# Side-chain substitutions in a nanobody designed against the BMX PH domain

The target was the PH domain of mouse cytoplasmic tyrosine-protein kinase BMX.

Target sequence: KSILEELLLKKSQQKKKMSPNNYKERLFVLTKTSLSYYEYDKMKRGSRKGSIEIKKIRCVEKVNLEEQTPVERQYPFQIVYKDGLLYVYASNEESRCQWLKALQKEIR

Starting nanobody, numbered sequentially rather than by an antibody scheme: QLQLVESGGGLVQAGGSLRLSCTASGSAFAMGWFRQGPGKEREFVAYIYVLLGNTYYADSVKGRFTISRDNAKNTLYLQMNSLKSEDTAVYYCAAQGYRISDGIVWGKGTRVTVSS

In silico complex, binder last:
Amino acid sequence: KSILEELLLKKSQQKKKMSPNNYKERLFVLTKTSLSYYEYDKMKRGSRKGSIEIKKIRCVEKVNLEEQTPVERQYPFQIVYKDGLLYVYASNEESRCQWLKALQKEIR
Amino acid sequence: QLQLVESGGGLVQAGGSLRLSCTASGSAFAMGWFRQGPGKEREFVAYIYVLLGNTYYADSVKGRFTISRDNAKNTLYLQMNSLKSEDTAVYYCAAQGYRISDGIVWGKGTRVTVSS
């Protein structure tokens, strides 16, 4: 039923203007109808932290983000949807490309 | 294929300390320690997210055990202090890759015996 399931980093929304960027490890699950992400604790799936309907995703693309440790060697892409934007970080280029291809196929 | 090799187990008196090591042959998203005592099921001890470094502990070991990692050596450590007889177990290193479907990779284990 799921098309892809992978542990990726997501950039968290900043609470204060002076706050440093905050990143979270999430289990991302892509289906034909949704992209969802979950807490992943103690090697088990936890609670759902968010879900975006595929029909609401407008585009997905690679991005260049000038960031420091710990994410400086990660491979970011963005997901632009009706109600906002997600920055997601893959561990390598192959994974980033696989997610872009899968998402682009499902949003067409 | 990811491989895990543990070392550092042995016999130690109650109240003593011991440090376990686990060297990984490749990358992992998270690594951890589990243990199995005599006649018991394997139980979670501690784990660490490799990139962000967040750590988690079982309640029974909080404050006594410390998990850490040397990124340059790709080596996971478990520092065990204030050991108790109930800590006697085979300790297993475990690694979770980025794809959940790949499952958890387990080491062969290293035996820790805490004498009274």

All structures were computed, and every binding outcome was inferred from them rather than measured.

## The D41 patch and the surface around E6 and L9

The first round made the substitution Y56->R in the binder, whose tyrosine had only grazed target D41. The result was a predicted gain, and the variant became the template, the design on which further substitutions were made. R56 lay against D41 and formed a salt bridge with it, while binder L52 traded target P70 for Y23. A flexible polar side chain probably suited this acidic patch better than an aromatic ring.

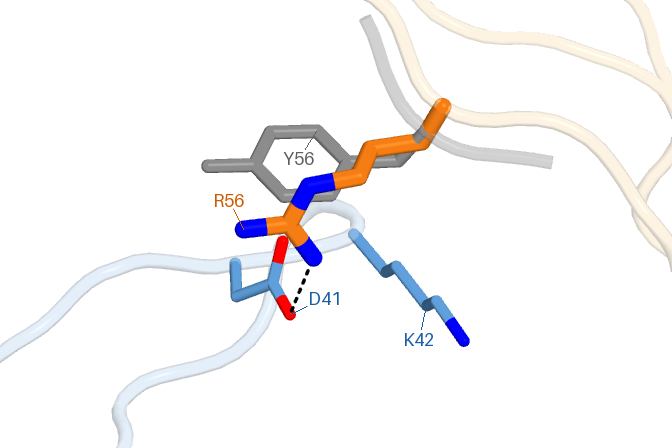
Y56->R beside target D41 and K42, with the old side chain in gray, the new one in orange and target residues in blue. The close-ups each come from a single predicted structure, whose polar contacts are dashed; the discussion ignores those that don't recur across predictions.

Round 2 combined L51->Q and Y98->S. Binder L51 had rested against target L9, P70 and Q74, and Y98 against target E6 and S91, with a main-chain hydrogen bond to L7. The modelled interaction became stronger, and both substitutions were kept. Q51 stayed against L9 and hydrogen-bonded to Q74 and the P70 backbone, while S98 retained the bond to L7 and added one to E6. The new hydrogen bonds may explain the gain, but neither substitution could be credited alone.

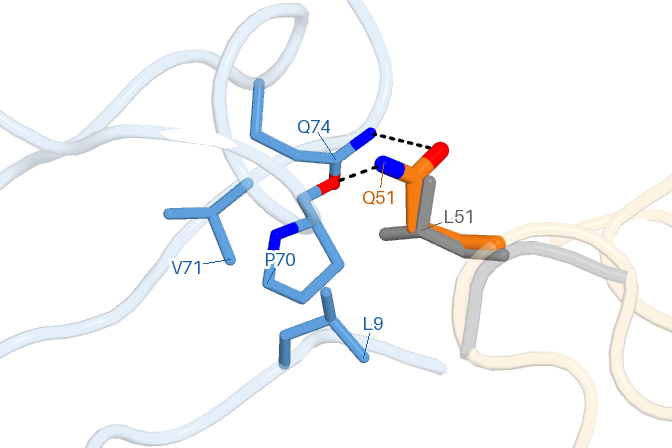
L51->Q with target L9, P70, V71 and Q74.

In round 3, R56->N replaced the binder arginine that paired with target D41. The predicted effect was neutral, and the template kept R56. Asparagine formed a hydrogen bond to D41, suggesting that an uncharged polar group could serve about as well as the salt bridge.

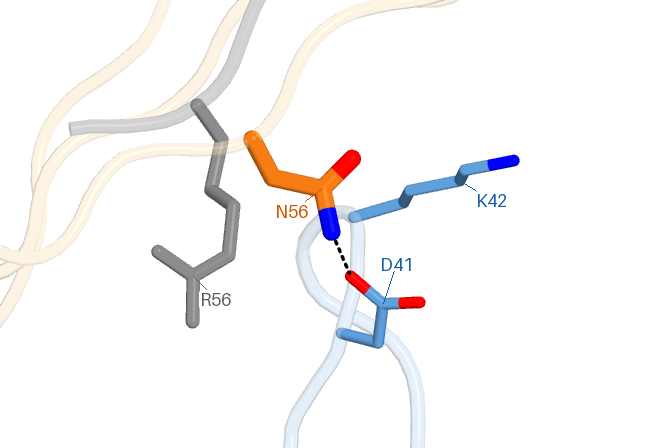
R56->N next to target D41 and K42.

Round 4 introduced S98->R, at a binder serine that hydrogen-bonded to target E6 and, through its main chain, to L7. A large predicted loss followed, and S98 was retained. The variant could not be placed reliably on the target, so its contacts were unknown. Arginine may have been too long for the site, despite carrying a charge opposite to that of E6.

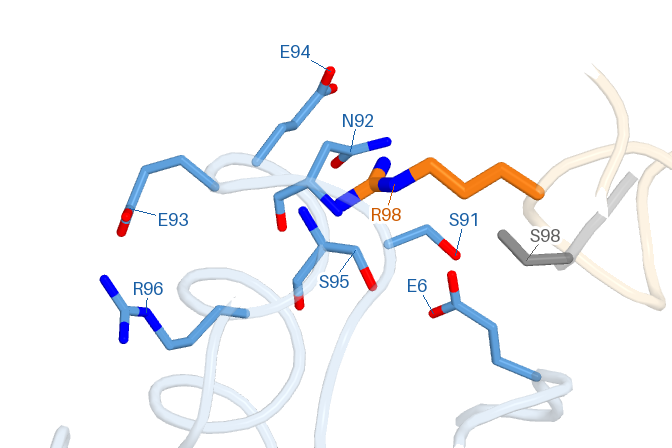
S98->R laid onto the template's pose, with target E6 and S91 through R96.

Round 5 tested Q51->W, where the binder glutamine had touched target L9 and hydrogen-bonded to Q74 and the P70 backbone. The modelled interaction became weaker, and the substitution was dropped. Tryptophan contacted target L8, L9, V71 and S91 but lacked those bonds, and binder N54 lost its hydrogen bond to target E25. The bulky ring probably disturbed the surrounding fit more than its new contacts could repay.

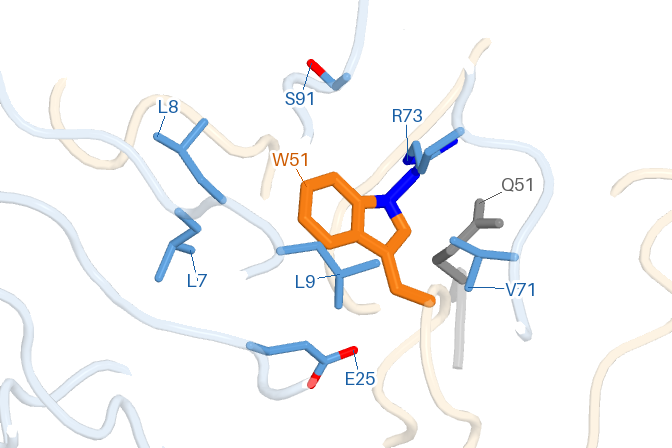
Q51->W among target L8, L9, V71, S91 and their neighbors.

In round 6, S98->G removed the binder side chain that hydrogen-bonded to target E6. The predicted effect was negative, so serine stayed. Glycine preserved the main-chain bond to target L7 but no longer reached E6. The missing polar contact was a likely cause, perhaps together with a more flexible loop.

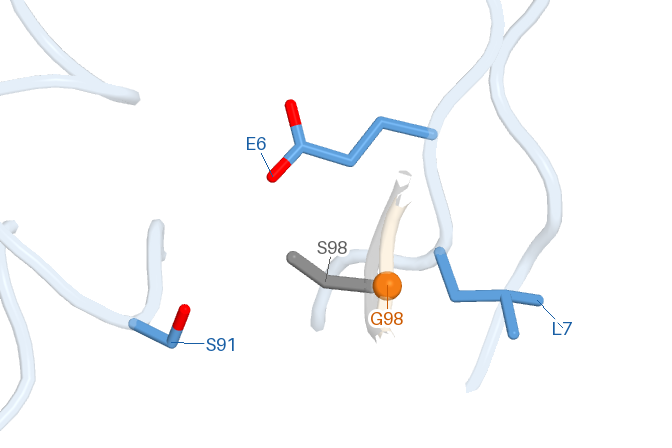
S98->G with target E6, L7 and S91.

## The face spanning E25, Y40 and M43

Round 7 paired A94->V with Q96->Y. Binder A94 had touched target M43, while Q96 had lain against target L7 and hydrogen-bonded to Y40. The pair gave a large predicted loss and was discarded. No dependable binding arrangement emerged. Both substitutions added bulk, so crowding was plausible, although their effects could not be separated.

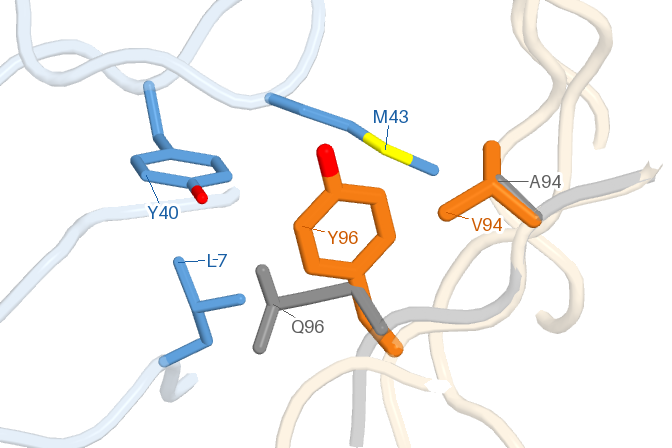
A94->V and Q96->Y laid onto the template's pose, with target L7, Y40 and M43.

Round 8 made L52->Y, at a binder leucine nestled among target L9, Y23, E25 and P70. The modelled interaction became much weaker, and L52 was kept. The nanobody moved on the target: Y52 hydrogen-bonded to target E6 and touched R73 and S91, while binder F29 lost target L7, L8 and E25. The original niche probably could not accommodate the longer, hydroxyl-bearing ring.

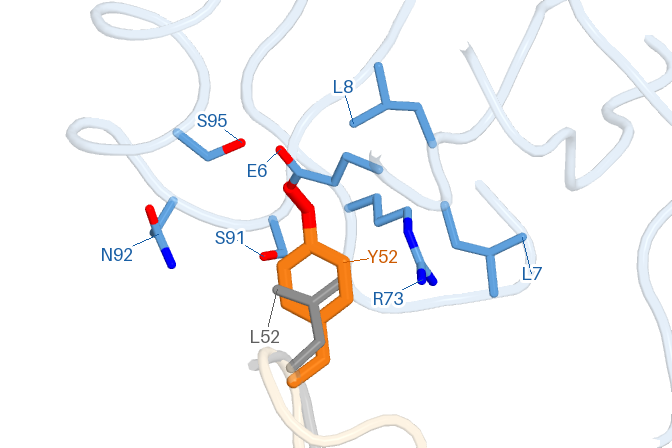
L52->Y with the old binder laid onto the new pose, showing target E6, R73, S91 and nearby residues.

In round 9, Y49->F removed the hydroxyl from a binder tyrosine that had touched target E25 and hydrogen-bonded to the Y40 backbone. The predicted effect was positive, and F49 entered the template. Its ring lay against E25 and Y40, and binder Y47 gained hydrogen bonds to the backbone of target Y40 and K42. Binder R56 lost its salt bridge to target D41, and Q96 its contact with target L7. The ring thus seemed to matter more than the hydroxyl, whose removal may have let neighboring residues settle differently.

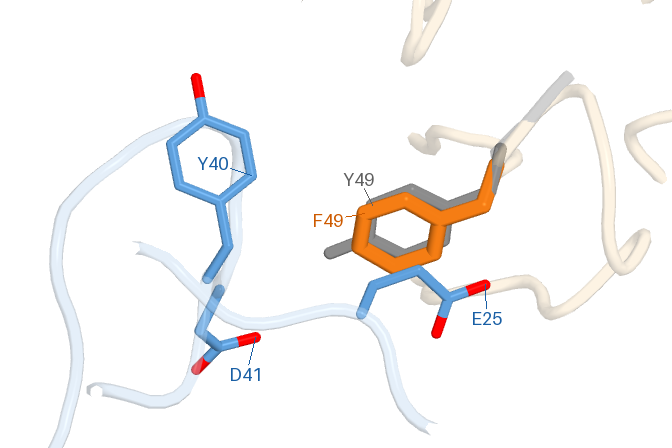
Y49->F beside target E25, Y40 and D41.

Round 10 introduced Y47->L, where the binder tyrosine had made those backbone hydrogen bonds and rested against target D41 and K42. This brought a predicted gain, and L47 was carried forward. Leucine contacted target M43, which binder A94 and I104 ceased to touch. Binder N54 gained contact with target E25 and R56 with target D41, while Q96 lost its hydrogen bond to target Y40. A good nonpolar fit between leucine and methionine may have outweighed the lost bonds.

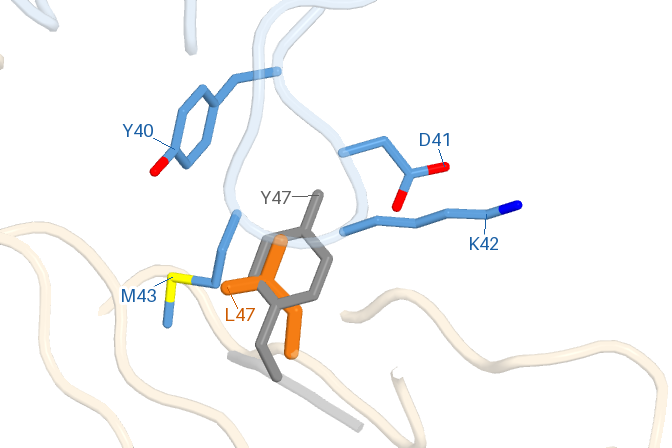
Y47->L with target Y40, D41, K42 and M43.

## The stretch from E39 to M43

Round 11 applied R56->N to the updated template, in which the arginine formed a salt bridge with target E39 and touched D41. The modelled interaction was essentially unchanged, and R56 remained. N56 only brushed target Y40, D41 and K42, while binder Q96 regained its bond to Y40 and binder I104 its contact with target M43. The salt bridge appeared dispensable, although the restored contacts may have compensated.

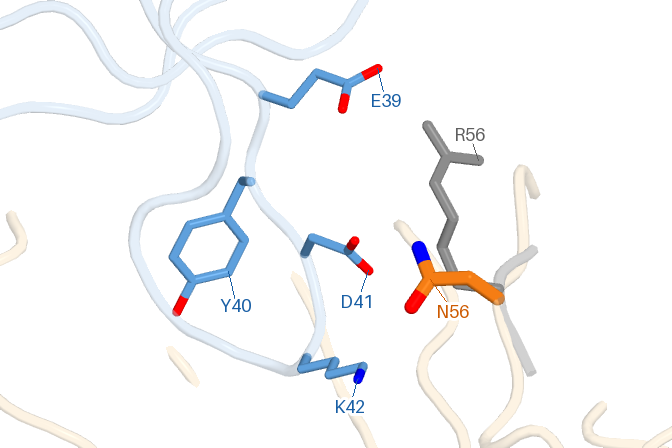
R56->N near target E39, Y40, D41 and K42.

Round 12 combined G32->A with R56->N. Binder G32 had scarcely reached target M43, and R56 had engaged target E39 and D41. There was neither a predicted gain nor a loss, and neither substitution was adopted. Binder A32, Q96 and I104 all came against M43, and N56 hydrogen-bonded to D41. Further contact with the methionine seemed to add little, unless the two substitutions offset each other.

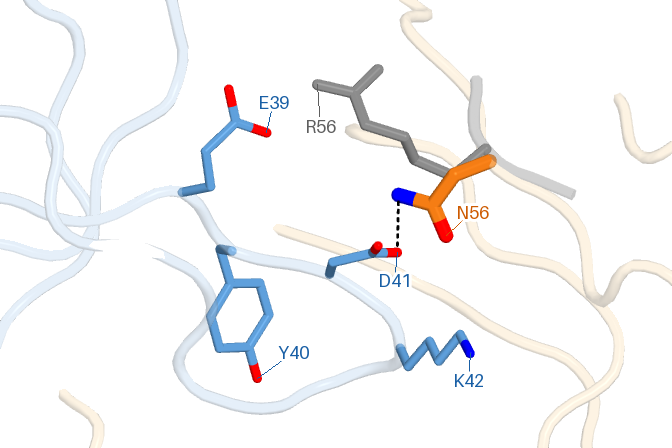
The R56->N substitution of round 12, with target E39 through K42.

## The strand surface around L7 and E25

In round 13, L52->I changed the branching of the binder side chain that sat among target L9, Y23, E25 and P70. The predicted effect was negligible, and the template kept leucine. Isoleucine reached the same residues. Taken with the tyrosine result, this suggested that the niche accepted a medium-sized aliphatic group of either shape.

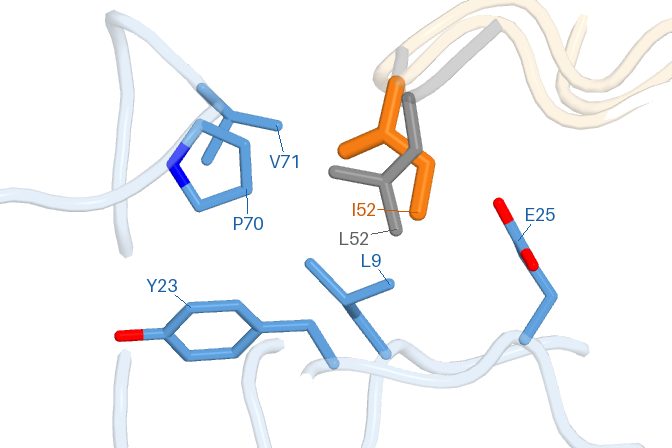
L52->I among target L9, Y23, E25, P70 and V71.

Round 14 tested F29->G, at a binder phenylalanine that lay across target L7, L8 and E25. The predicted loss was large, and F29 was retained. Glycine made only marginal contact with L7, and binder I100 lost its own contact with that residue, while Q51 parted from target V71. The ring probably both covered nonpolar surface and helped hold the adjacent loops in place.

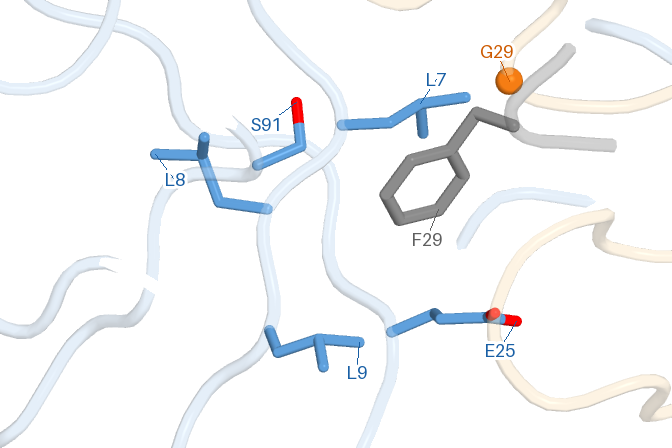
F29->G with target L7, L8, L9, E25 and S91.

Round 15 made Q96->F, where the binder glutamine by then only skimmed target L7, Y40 and M43. The predicted effect was strongly negative, and Q96 stayed. Phenylalanine pressed against each of those residues, but binder F29 lost target L8, L47 lost target M43, and F49 lost target Y40. Other contacts appeared, including a salt bridge from binder R56 to target D41. The ring may have displaced better-placed neighbors, which would also be consistent with the paired substitution that put tyrosine here.

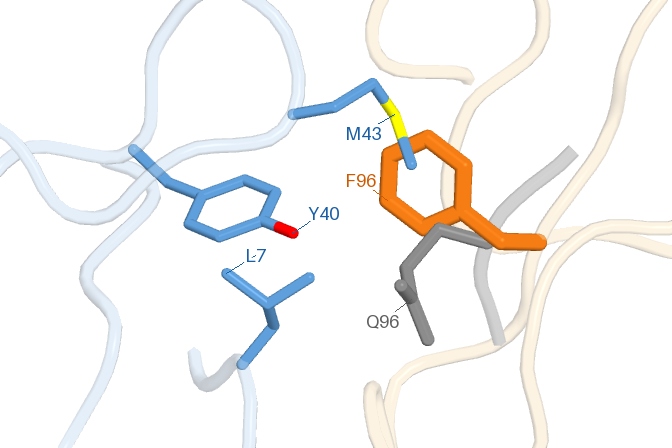
Q96->F beside target L7, Y40 and M43.

In round 16, S98->N replaced the binder serine that hydrogen-bonded to target E6 and the L7 backbone. The modelled interaction held steady, and the template was left unchanged. Asparagine reproduced both bonds. Alongside the glycine and arginine results, this pointed to a preference for a compact polar side chain able to reach E6.

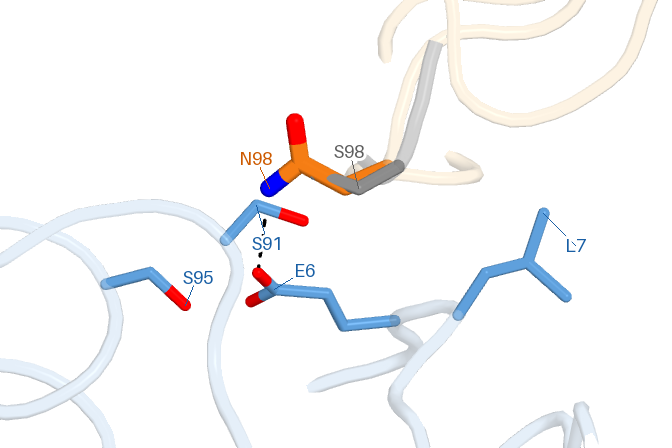
S98->N with target E6, L7, S91 and S95.

## The interface as a whole

The best design was the template established in round 10, carrying Y47->L, Y49->F, L51->Q, Y56->R and Y98->S. It showed a large predicted gain over the starting nanobody, and its interface was modelled with confidence.

Final sequence: QLQLVESGGGLVQAGGSLRLSCTASGSAFAMGWFRQGPGKEREFVALIFVQLGNTRYADSVKGRFTISRDNAKNTLYLQMNSLKSEDTAVYYCAAQGSRISDGIVWGKGTRVTVSS

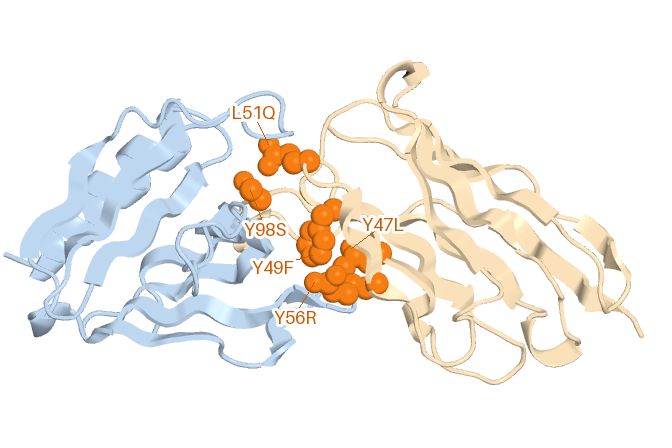
The whole final complex, with the target in pale blue, the binder in pale orange and the side chains that differ from the start as orange spheres.

The predictions favored a binder that covered the target's strand surface with well-fitted nonpolar side chains. These were an aromatic ring at binder position 29 over target L7, L8 and E25, leucine or isoleucine at 52 between target L9, Y23 and P70, and phenylalanine at 49 against target E25 and Y40. Beside target M43, leucine was preferred to tyrosine at 47. Binder F34, F44, N54 and I100 also contacted the target but were never varied.

Polar side chains were favored elsewhere. Binder position 98 suited serine or asparagine, hydrogen-bonded to target E6 while the main chain paired with target L7. Position 56 accepted arginine or asparagine near target E39 and D41, with no evident need for a positive charge. Glutamine fared better than tryptophan at 51, although it entered as part of a pair and touched only target V71 in the final model.

The predictions disfavored glycine at binder position 29 or 98, arginine at 98, tryptophan at 51, tyrosine at 52 and an aromatic ring at 96. Overall, they favored side chains sized to their sites over bulkier ones that made new contacts at their neighbors' expense.